# Fitting a nanobody to a flavodoxin-like protein

How does a binder cover an oily surface that has charged groups scattered around it? Our target, a flavodoxin-like domain-containing protein from Salinispira pacifica, presents helices and loops that mix phenylalanine, tryptophan, leucine and methionine with several arginines. Nonpolar side chains favor burial, while charges need water or a partner.

All the structures and outcomes here are predicted by a model, and none comes from an experiment.

The target sequence: MRTVRAGRSFRKPEASQEQEMKTIEIVYASKTGTSKDVARRIAENLNSALKPAEIQAESVELSGRNGDSTPWAVIAGGPINGMRLRQDIGNFIDGEQLFAVFSVSYLVKHARKMWQKSITRNVAEHASRAGAETYRVFGGRAESAMPGFARFLFGLPADMPMETLDMSEVDEWSGELAEKLRSRI

The starting nanobody: EVQLVESGGGLVQPGGSLRLSCAASGRSISDYIFGWFRQAPGKGRELVASIGFDDSDTYYPDSVEGRFTISRDNAKRMVYLQMNSLRAEDTAVYYCAAIPEDFFEEPRFYWGQGTQVTVSS

Computed backbone of the complex, before any changes:
């Protein structure tokens, strides 16, 4: 008899309607918005490619991430500082089990091969420590023209564009992620 | 912020060797990449060596490759340039330069005052 607990009300049972919603978080760190734009594009592409009512992808800034979340899969990425992932996102990646890792780098497309290899090795090492199935290093954006000294140090052409990020590469990688994620259902 | 002071320049005969040192002060150098530049009279500054965050990431232009070696010692806050088989064309003021890890977010450059290298018979 419920008279002892008359103050209680029915709540909709969580499982009464349908399958549980699977969530993918794309966790990013960004100062100038480049990694944010990439994370958002990945989330949009995954939502489109995975068209199911049961899978939802969301981009999440690292500094505002809900520590109690339990996503089905996590993708994480951020900018390259120097030749390494920025420390905050790098520390997050090293402390997690992730599905995939990405980064953005103004240099990776045009710098001397030694710098390209250094950047790629750093991201690959973070991805390996996180147990990620895959990783990708995308181009990036510069906030100002590259001064002559820095251009010579990195081996950059004088007419280097301010943006080396190619969103078609992000779209391609998102397709690869979607295929791998489907195989996990 | 880092301050750079070069030393080890001097007069040397062709075929000789010199080792330049770049002492860094102010903070740890583990988050900096370094380059050695040189400037001969009437010319612009020319990169002659660069080094990334660890010793395996080095670059040399053709004019000095095989003769010059850059290295770093983060514990001692030192960057070195070993110059062998020196030629008259290597005569210049040599500068140590550094770029911090966050250069692309906040561009900053650090130069030393330079050290003179003269290769003369």
């Amino acid at each position: 008899m419920r008279t002892v607990r008359a103050g209680r009300s029915f709540r909709k049972p969580e499982a009464s309607q349908e399958q549980e919603m699977k969530t993918i978080e794309i966790v990013y760190a960004s100062k100038t918005g480049t990694s944010k734009d990439v994370a958002r594009r990945i989330a949009e592409n995954l939502n489109s490619a995975l068209k199911p009512a049961e899978i939802q992808a969301e981009s999440v800034e690292l500094s505002g991430r809900n520590g109690d979340s339990t996503p089905w899969a996590v993708i994480a990425g951020g900018p390259i500082n120097g030749m390494r992932l920025r420390q905050d996102i790098g520390n997050f990646i090293d402390g997690e089990q992730l599905f995939a890792v990405f980064s953005v780098s103004y240099l990776v497309k045009h710098a001397r091969k030694m710098w390209q290899k250094s950047i790629t090795r750093n991201v690959a090492e973070h991805a390996s420590r996180a147990g990620a199935e895959t990783y990708r290093v995308f181009g990036g954006r510069a906030e100002s023209a590259m001064p002559g000294f820095a251009r010579f140090l990195f081996g950059l052409p004088a007419d280097m564009p301010m943006e080396t990020l190619d969103m078609s590469e992000v779209d391609e990688w998102s397709g690869e992620l979607a295929e791998k994620l489907r195989s996990r259902i | 912020e880092v301050q750079l002071v070069e030393s080890g320049g001097g007069l040397v005969q062709p075929g000789g060797s010199l080792r330049l040192s770049c002492a860094a002060s102010g903070r740890s150098i583990s988050d900096y990449i370094f380059g050695w530049f040189r400037q001969a009279p009437g010319k612009g500054r020319e990169l002659v060596a660069s080094i990334g965050f660890d010793d395996s990431d080095t670059y040399y232009p053709d004019s000095v490759e095989g003769r010059f070696t850059i290295s770093r010692d983060n514990a001692k806050r030192m960057v070195y340039l070993q110059m062998n088989s020196l030629r008259a064309e290597d005569t210049a003021v040599y500068y140590c330069a550094a770029i911090p890890e966050d250069f692309f977010e906040e561009p900053r450059f650090y130069w030393g005052q330079g050290t003179q290298v003269t290769v003369s018979s």

Numbering runs sequentially along each chain, without an antibody scheme. Every mutation is in the binder, and each variant is built on and compared with the current lead, initially the starting nanobody.

## F53L+I99V

In CDR2, F53 lies against target G82, M83 and R84, while I99 in CDR3 touches target F149, A150, L153 and F154. What happens when both shrink?

The variant is superior by the score and becomes the current lead. L53 keeps only target R84, and V99 only target L153. Lost contacts hardly explain a gain. Smaller side chains may ease crowding, but neither mutation can be credited alone.

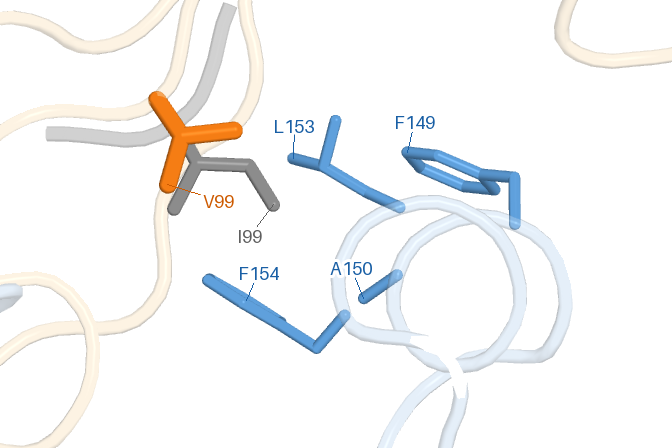
I99V, with the old side chain in gray, the new in orange, and target F149, A150, L153 and F154 in blue. Each close-up shows one of several predicted models, with close polar atoms joined by dashes; the description keeps to bonds found in a majority of the models.

## E101S+F109W

In CDR3, E101 touches target N81 and forms a backbone hydrogen bond with target G82, and F109 rests on target F149 and A150. Does a small polar residue paired with a larger ring help?

By the score, the pair is inferior, and the lead stands. S101 keeps those contacts, while W109 trades target A150 for P147. Contacts also appear elsewhere, so the cause is unclear.

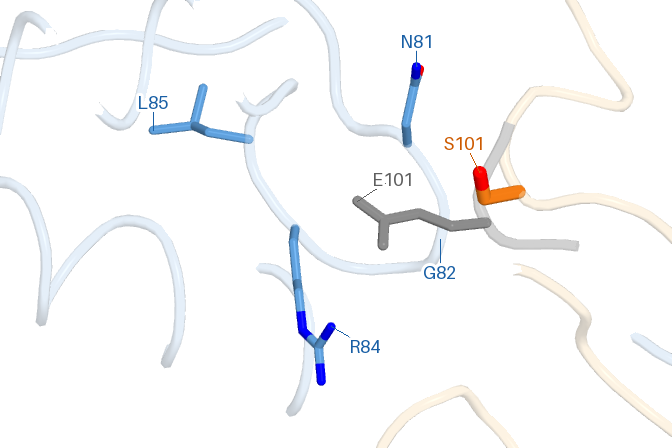
E101S beside target N81, G82, R84 and L85.

## F103W

F103 in CDR3 leans on target M146. Is there room for tryptophan?

This variant is far inferior by the score and is dropped. W103 reaches target L107 and F154 as well as M146, so the contacts alone do not explain the fall. Perhaps the bulkier ring fits only at some cost to the loop's shape.

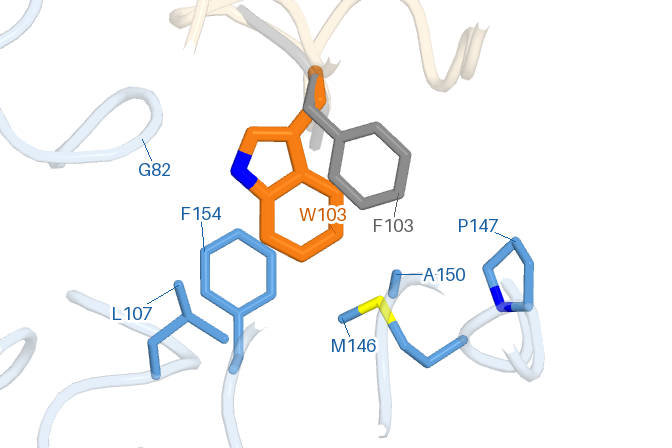
F103W among target G82, L107, M146, P147, A150 and F154.

## G35V

G35 in CDR1 only grazes target L153. What does adding a side chain do?

The score is about level, so the lead keeps glycine. V35 meets target W115 and L153, but the binder shifts: its I33 and L47 lose target L153, and I33 also loses target F154. The gains and losses may cancel.

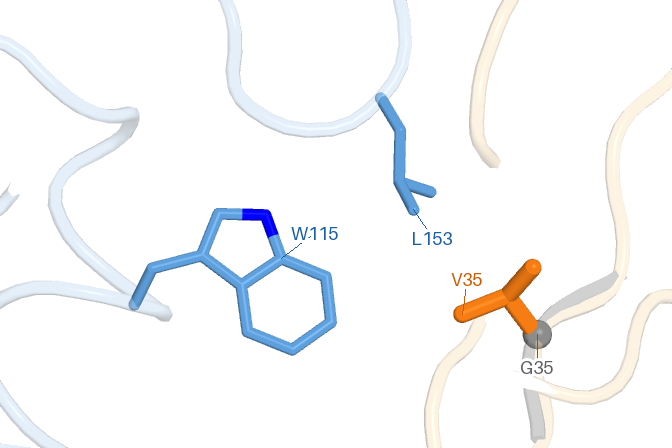
G35V near target W115 and L153, with the old binder laid onto the new pose.

## Y59R

Y59 in CDR2 lies against target R112. Can arginine take its place?

The result is far inferior by the score and is set aside. No reliable bound arrangement emerges. A plausible reason is that the mutation removes a flat ring and brings a positive charge toward another.

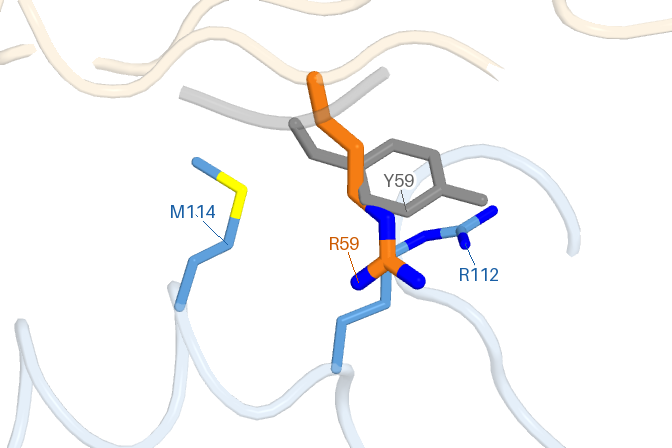
Y59R beside target R112 and M114.

## F109I

Binder F109 covers target F149 and A150. Does this position need an aromatic ring?

Apparently not, since the variant roughly ties by the score, leaving the lead unchanged. I109 just brushes target A150, while binder R45 gains target F149 and binder F104 gains target F154, which may compensate.

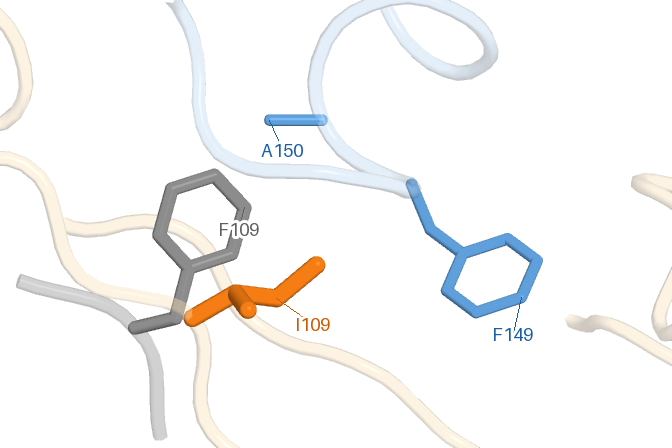
F109I next to target F149 and A150.

## I51V

I51 in CDR2 makes only glancing contact with target W115. Does trimming one carbon matter?

It does: valine is inferior by the score, and isoleucine stays. V51 makes the same faint contact, so the interface offers little explanation. The cost may lie in the nanobody's own packing.

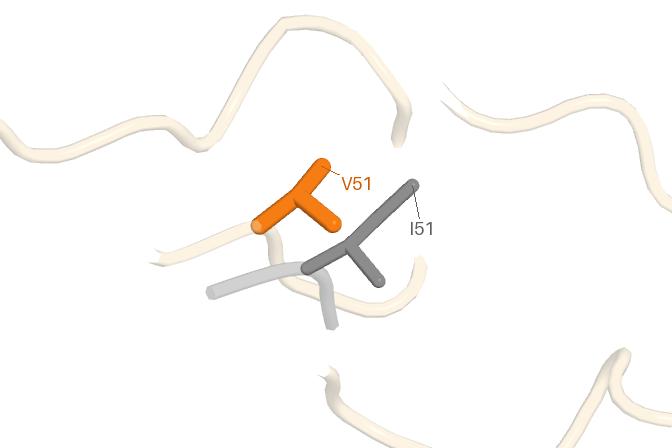
I51V, with no target residue close enough to be drawn.

## I33V+T58D

I33 in CDR1 nestles against target W115, L153 and F154, whereas T58 in CDR2 scarcely reaches target M114. How do a shorter side chain and a new acid fare together?

They are far inferior by the score and are discarded, with no dependable placement of the binder. Valine may underfill the hydrophobic patch, or aspartate may sit poorly near methionine. This pair cannot tell us which.

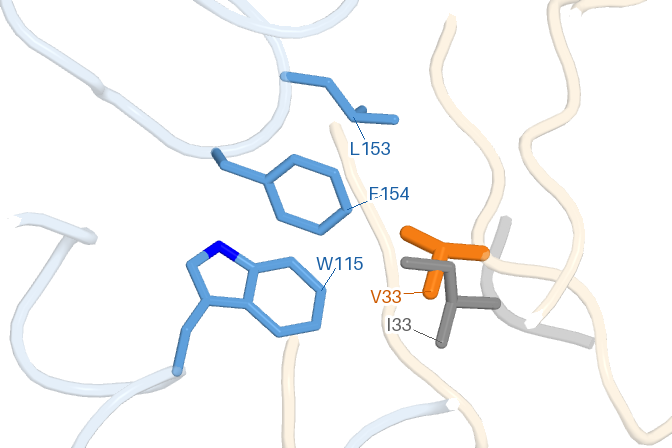
I33V facing target W115, L153 and F154.

## D54V+D57H

Both CDR2 aspartates form salt bridges with target R121, and D57 also hydrogen-bonds to target S118. Can the binder spare these charges?

The score rates this variant far inferior, so both acids remain. The model cannot settle on a complex, probably because target R121 loses its acidic partners, although the share of each mutation is unknown.

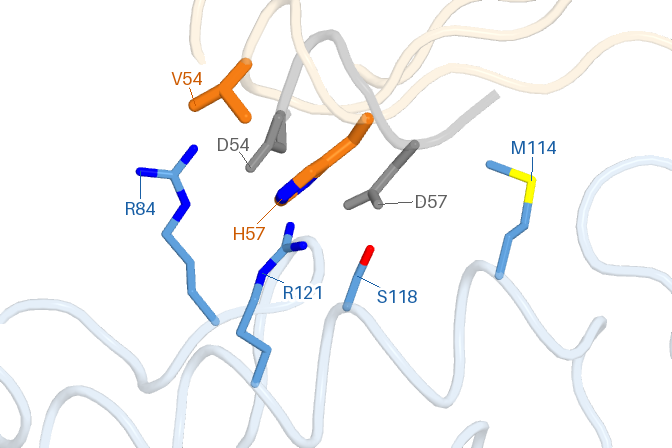
D54V+D57H with target R84, M114, S118 and R121.

## L53W

The current lead's L53 touches target R84. What would a large ring do here?

Tryptophan proves inferior by the score, and leucine is retained. W53 contacts target G82 and M83, but neighboring binder D54 loses its salt bridge to target R121. Bulk here may disturb the rest of CDR2.

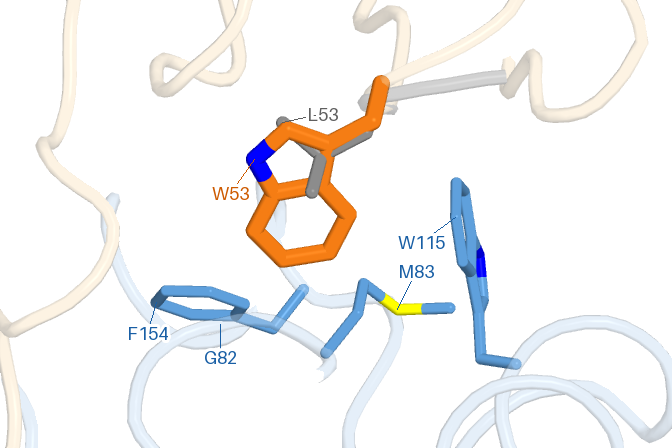
L53W near target G82, M83, W115 and F154, with the old binder laid onto the new pose.

## I33L+Y59V

Binder I33 meets target W115, L153 and F154, and binder Y59 meets target R112. Will other hydrophobic shapes serve?

This combination is far inferior by the score and goes no further. With no trustworthy complex to inspect, we can only suspect the altered branching at 33, the missing ring at 59, or both.

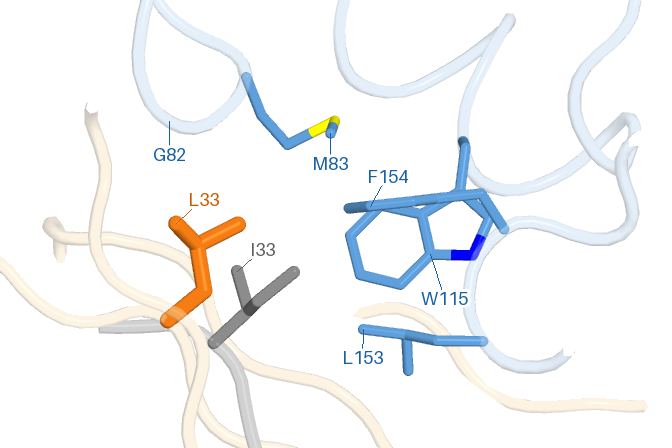
I33L among target G82, M83, W115, L153 and F154.

## S50V+T58R

In CDR2, S50 skims target W115 and L153, and T58 skims target M114. Is anything gained by enlarging them?

The score hardly moves, and neither mutation is kept. V50 settles against target W115 and L153, but binder I33 and L47 lose that leucine, and R58 remains peripheral. One contact seems simply to replace another.

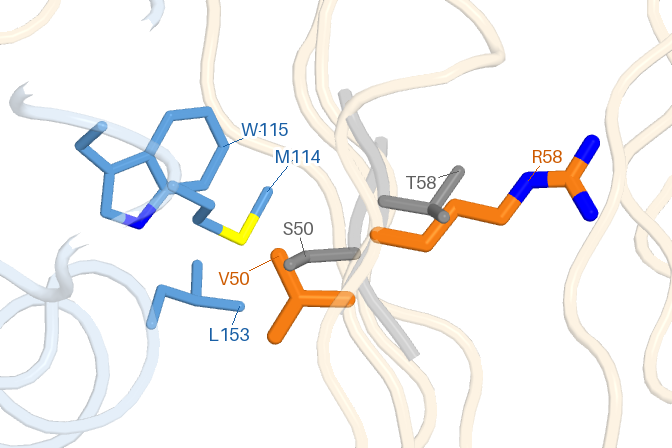
S50V+T58R with target M114, W115 and L153.

## Y59F

Binder Y59 brings both a ring and a hydroxyl to its contact with target R112. What if only the hydroxyl goes?

The two designs are about equal by the score, so tyrosine stays. F59 still lies on target R112. Set beside Y59R, this suggests that the neutral ring is the useful part.

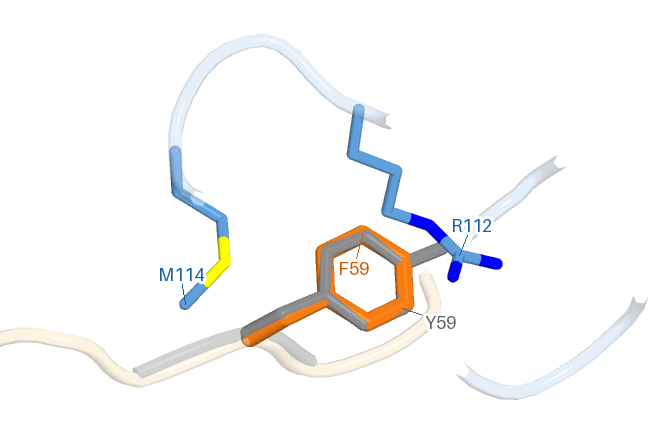
Y59F beside target R112 and M114.

## V99A+F104D

In CDR3, V99 touches target L153, and F104 touches target Y106, L107 and M146. What follows from shortening one and making the other acidic?

The variant is far inferior by the score, and the lead holds. The binder shifts, with A99 on target F154 and D104 touching target P79 and making a backbone hydrogen bond to target T32. The charge may be avoiding the ring's oily surroundings, though V99A could also contribute.

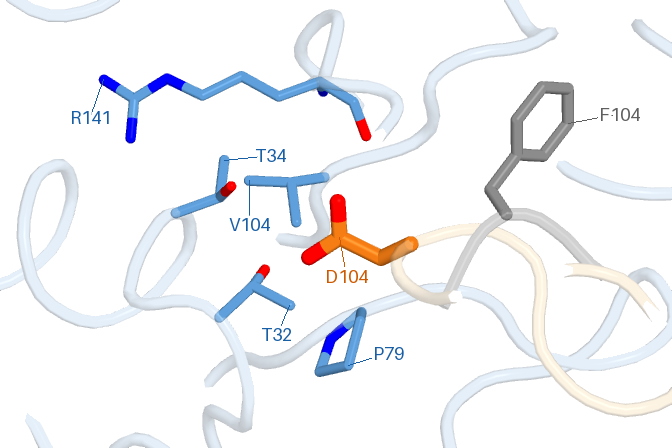
F104D near target T32, T34, P79, V104 and R141, with the old binder laid onto the new pose.

## F104G

Suppose binder F104, still against target Y106, L107 and M146, loses its side chain altogether. Which way does the score go?

Glycine is superior by the score, and this variant becomes the current lead. G104 has no lasting target contact, but its neighbors rearrange. Binder E101 forms a backbone hydrogen bond with target M83, while binder F103 forms one with target G82 and lies against target M83, L107 and F154. A few contacts disappear elsewhere, including the bond from binder D57 to target S118. Glycine's flexibility probably lets CDR3 seat itself better.

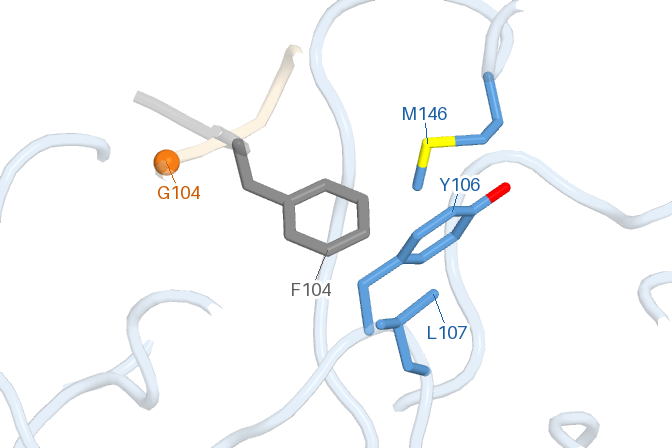
F104G with target Y106, L107 and M146.

## D57Q+F103I

Binder D57 now pairs with target K117 and R121, while binder F103 touches target G82, M83, L107 and F154. Can a neutral amide and a branched side chain stand in?

By the score they are far inferior, and neither is adopted. The binder's position becomes uncertain. Either the lost charge or the lost ring could be responsible.

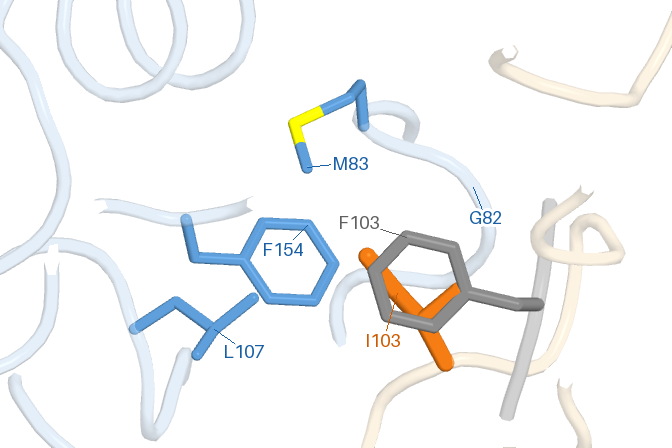
F103I among target G82, M83, L107 and F154.

## E101A

Binder E101 touches target M83 and R84, with a backbone hydrogen bond to the first and a salt bridge to the second. What happens when it is cut back to alanine?

The variant is superior by the score and takes over as the current lead. A101 gives up the salt bridge but keeps both its backbone bond and its packing with target M83. The charge pair may not have repaid the cost of ordering glutamate and stripping away its water.

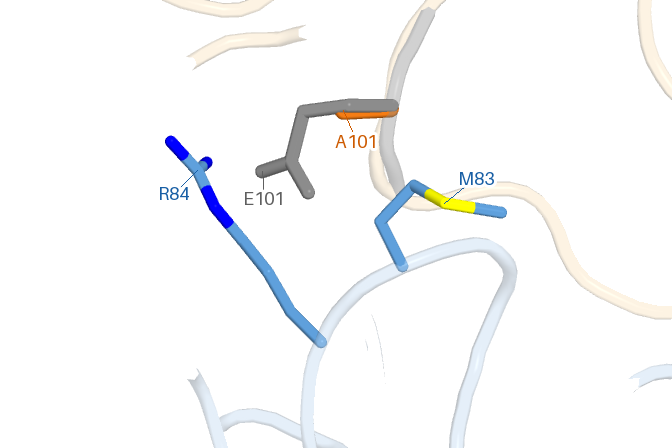
E101A beside target M83 and R84.

## F103T

Binder F103 hydrogen-bonds to the backbone of target G82 and rests against target G82, L107 and F154. Could a small polar residue do that job?

Threonine is far inferior by the score, so phenylalanine remains. The binder shifts, the backbone bond disappears, and T103 merely brushes target N81 and G82. Since tryptophan also fares badly in an earlier lead, phenylalanine seems to offer a suitable size and shape.

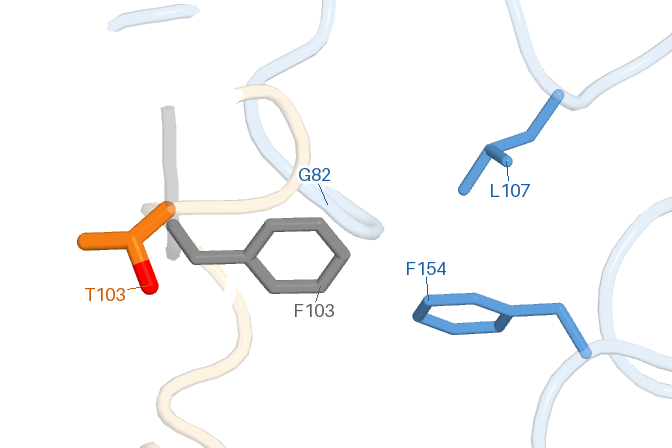
F103T with target G82, L107 and F154.

## F53L+I99V+E101A+F104G

The best design overall carries these four mutations. It is far superior to the start by the score, and its interface is predicted with confidence.

Its sequence: EVQLVESGGGLVQPGGSLRLSCAASGRSISDYIFGWFRQAPGKGRELVASIGLDDSDTYYPDSVEGRFTISRDNAKRMVYLQMNSLRAEDTAVYYCAAVPADFGEEPRFYWGQGTQVTVSS

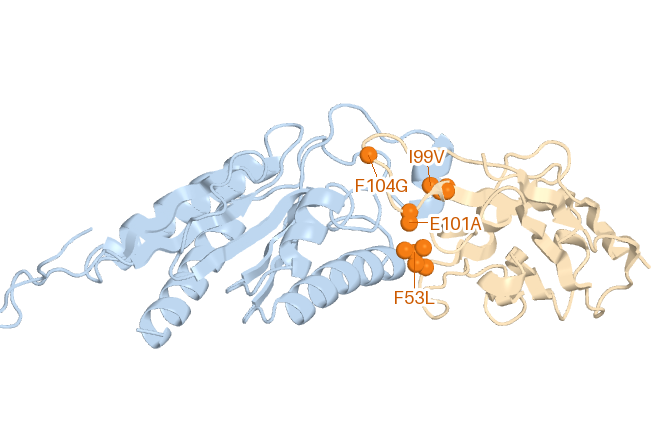
The whole final complex, with the target in pale blue, the binder in pale orange, and side chains that differ from the start as orange spheres.

So what does this target want from a binder? The predictions favor well-fitted hydrophobic cover. Binder I33 meets target W115 and F154, and binder F103 meets target L107 and F154. Framework residues F37, R45 and W111 gather around target F149, and framework L47 covers target L153. Binder F109 joins that patch, although isoleucine is tolerated there in an earlier lead.

Around the oily center, the predictions favor acids at binder 54 and 57 facing target R121, and a neutral aromatic ring at binder 59 against target R112. Binder D31 also pairs with target R84, though no variant tests it. In CDR3, they favor alanine at 101 and glycine at 104, with the backbone at 101 and 103 hydrogen-bonded to target M83 and G82. Leucine at 53 and valine at 99 are favored as a pair.

The predictions argue against tryptophan at binder 53 or 103, threonine at 103, arginine at 59 and valine at 51. Changes to binder I33 or the CDR2 acids, and an acid at 104, also look risky, though that evidence comes only from paired mutations. Extra contacts alone are a poor guide here, since every step that improves the prediction makes side chains smaller.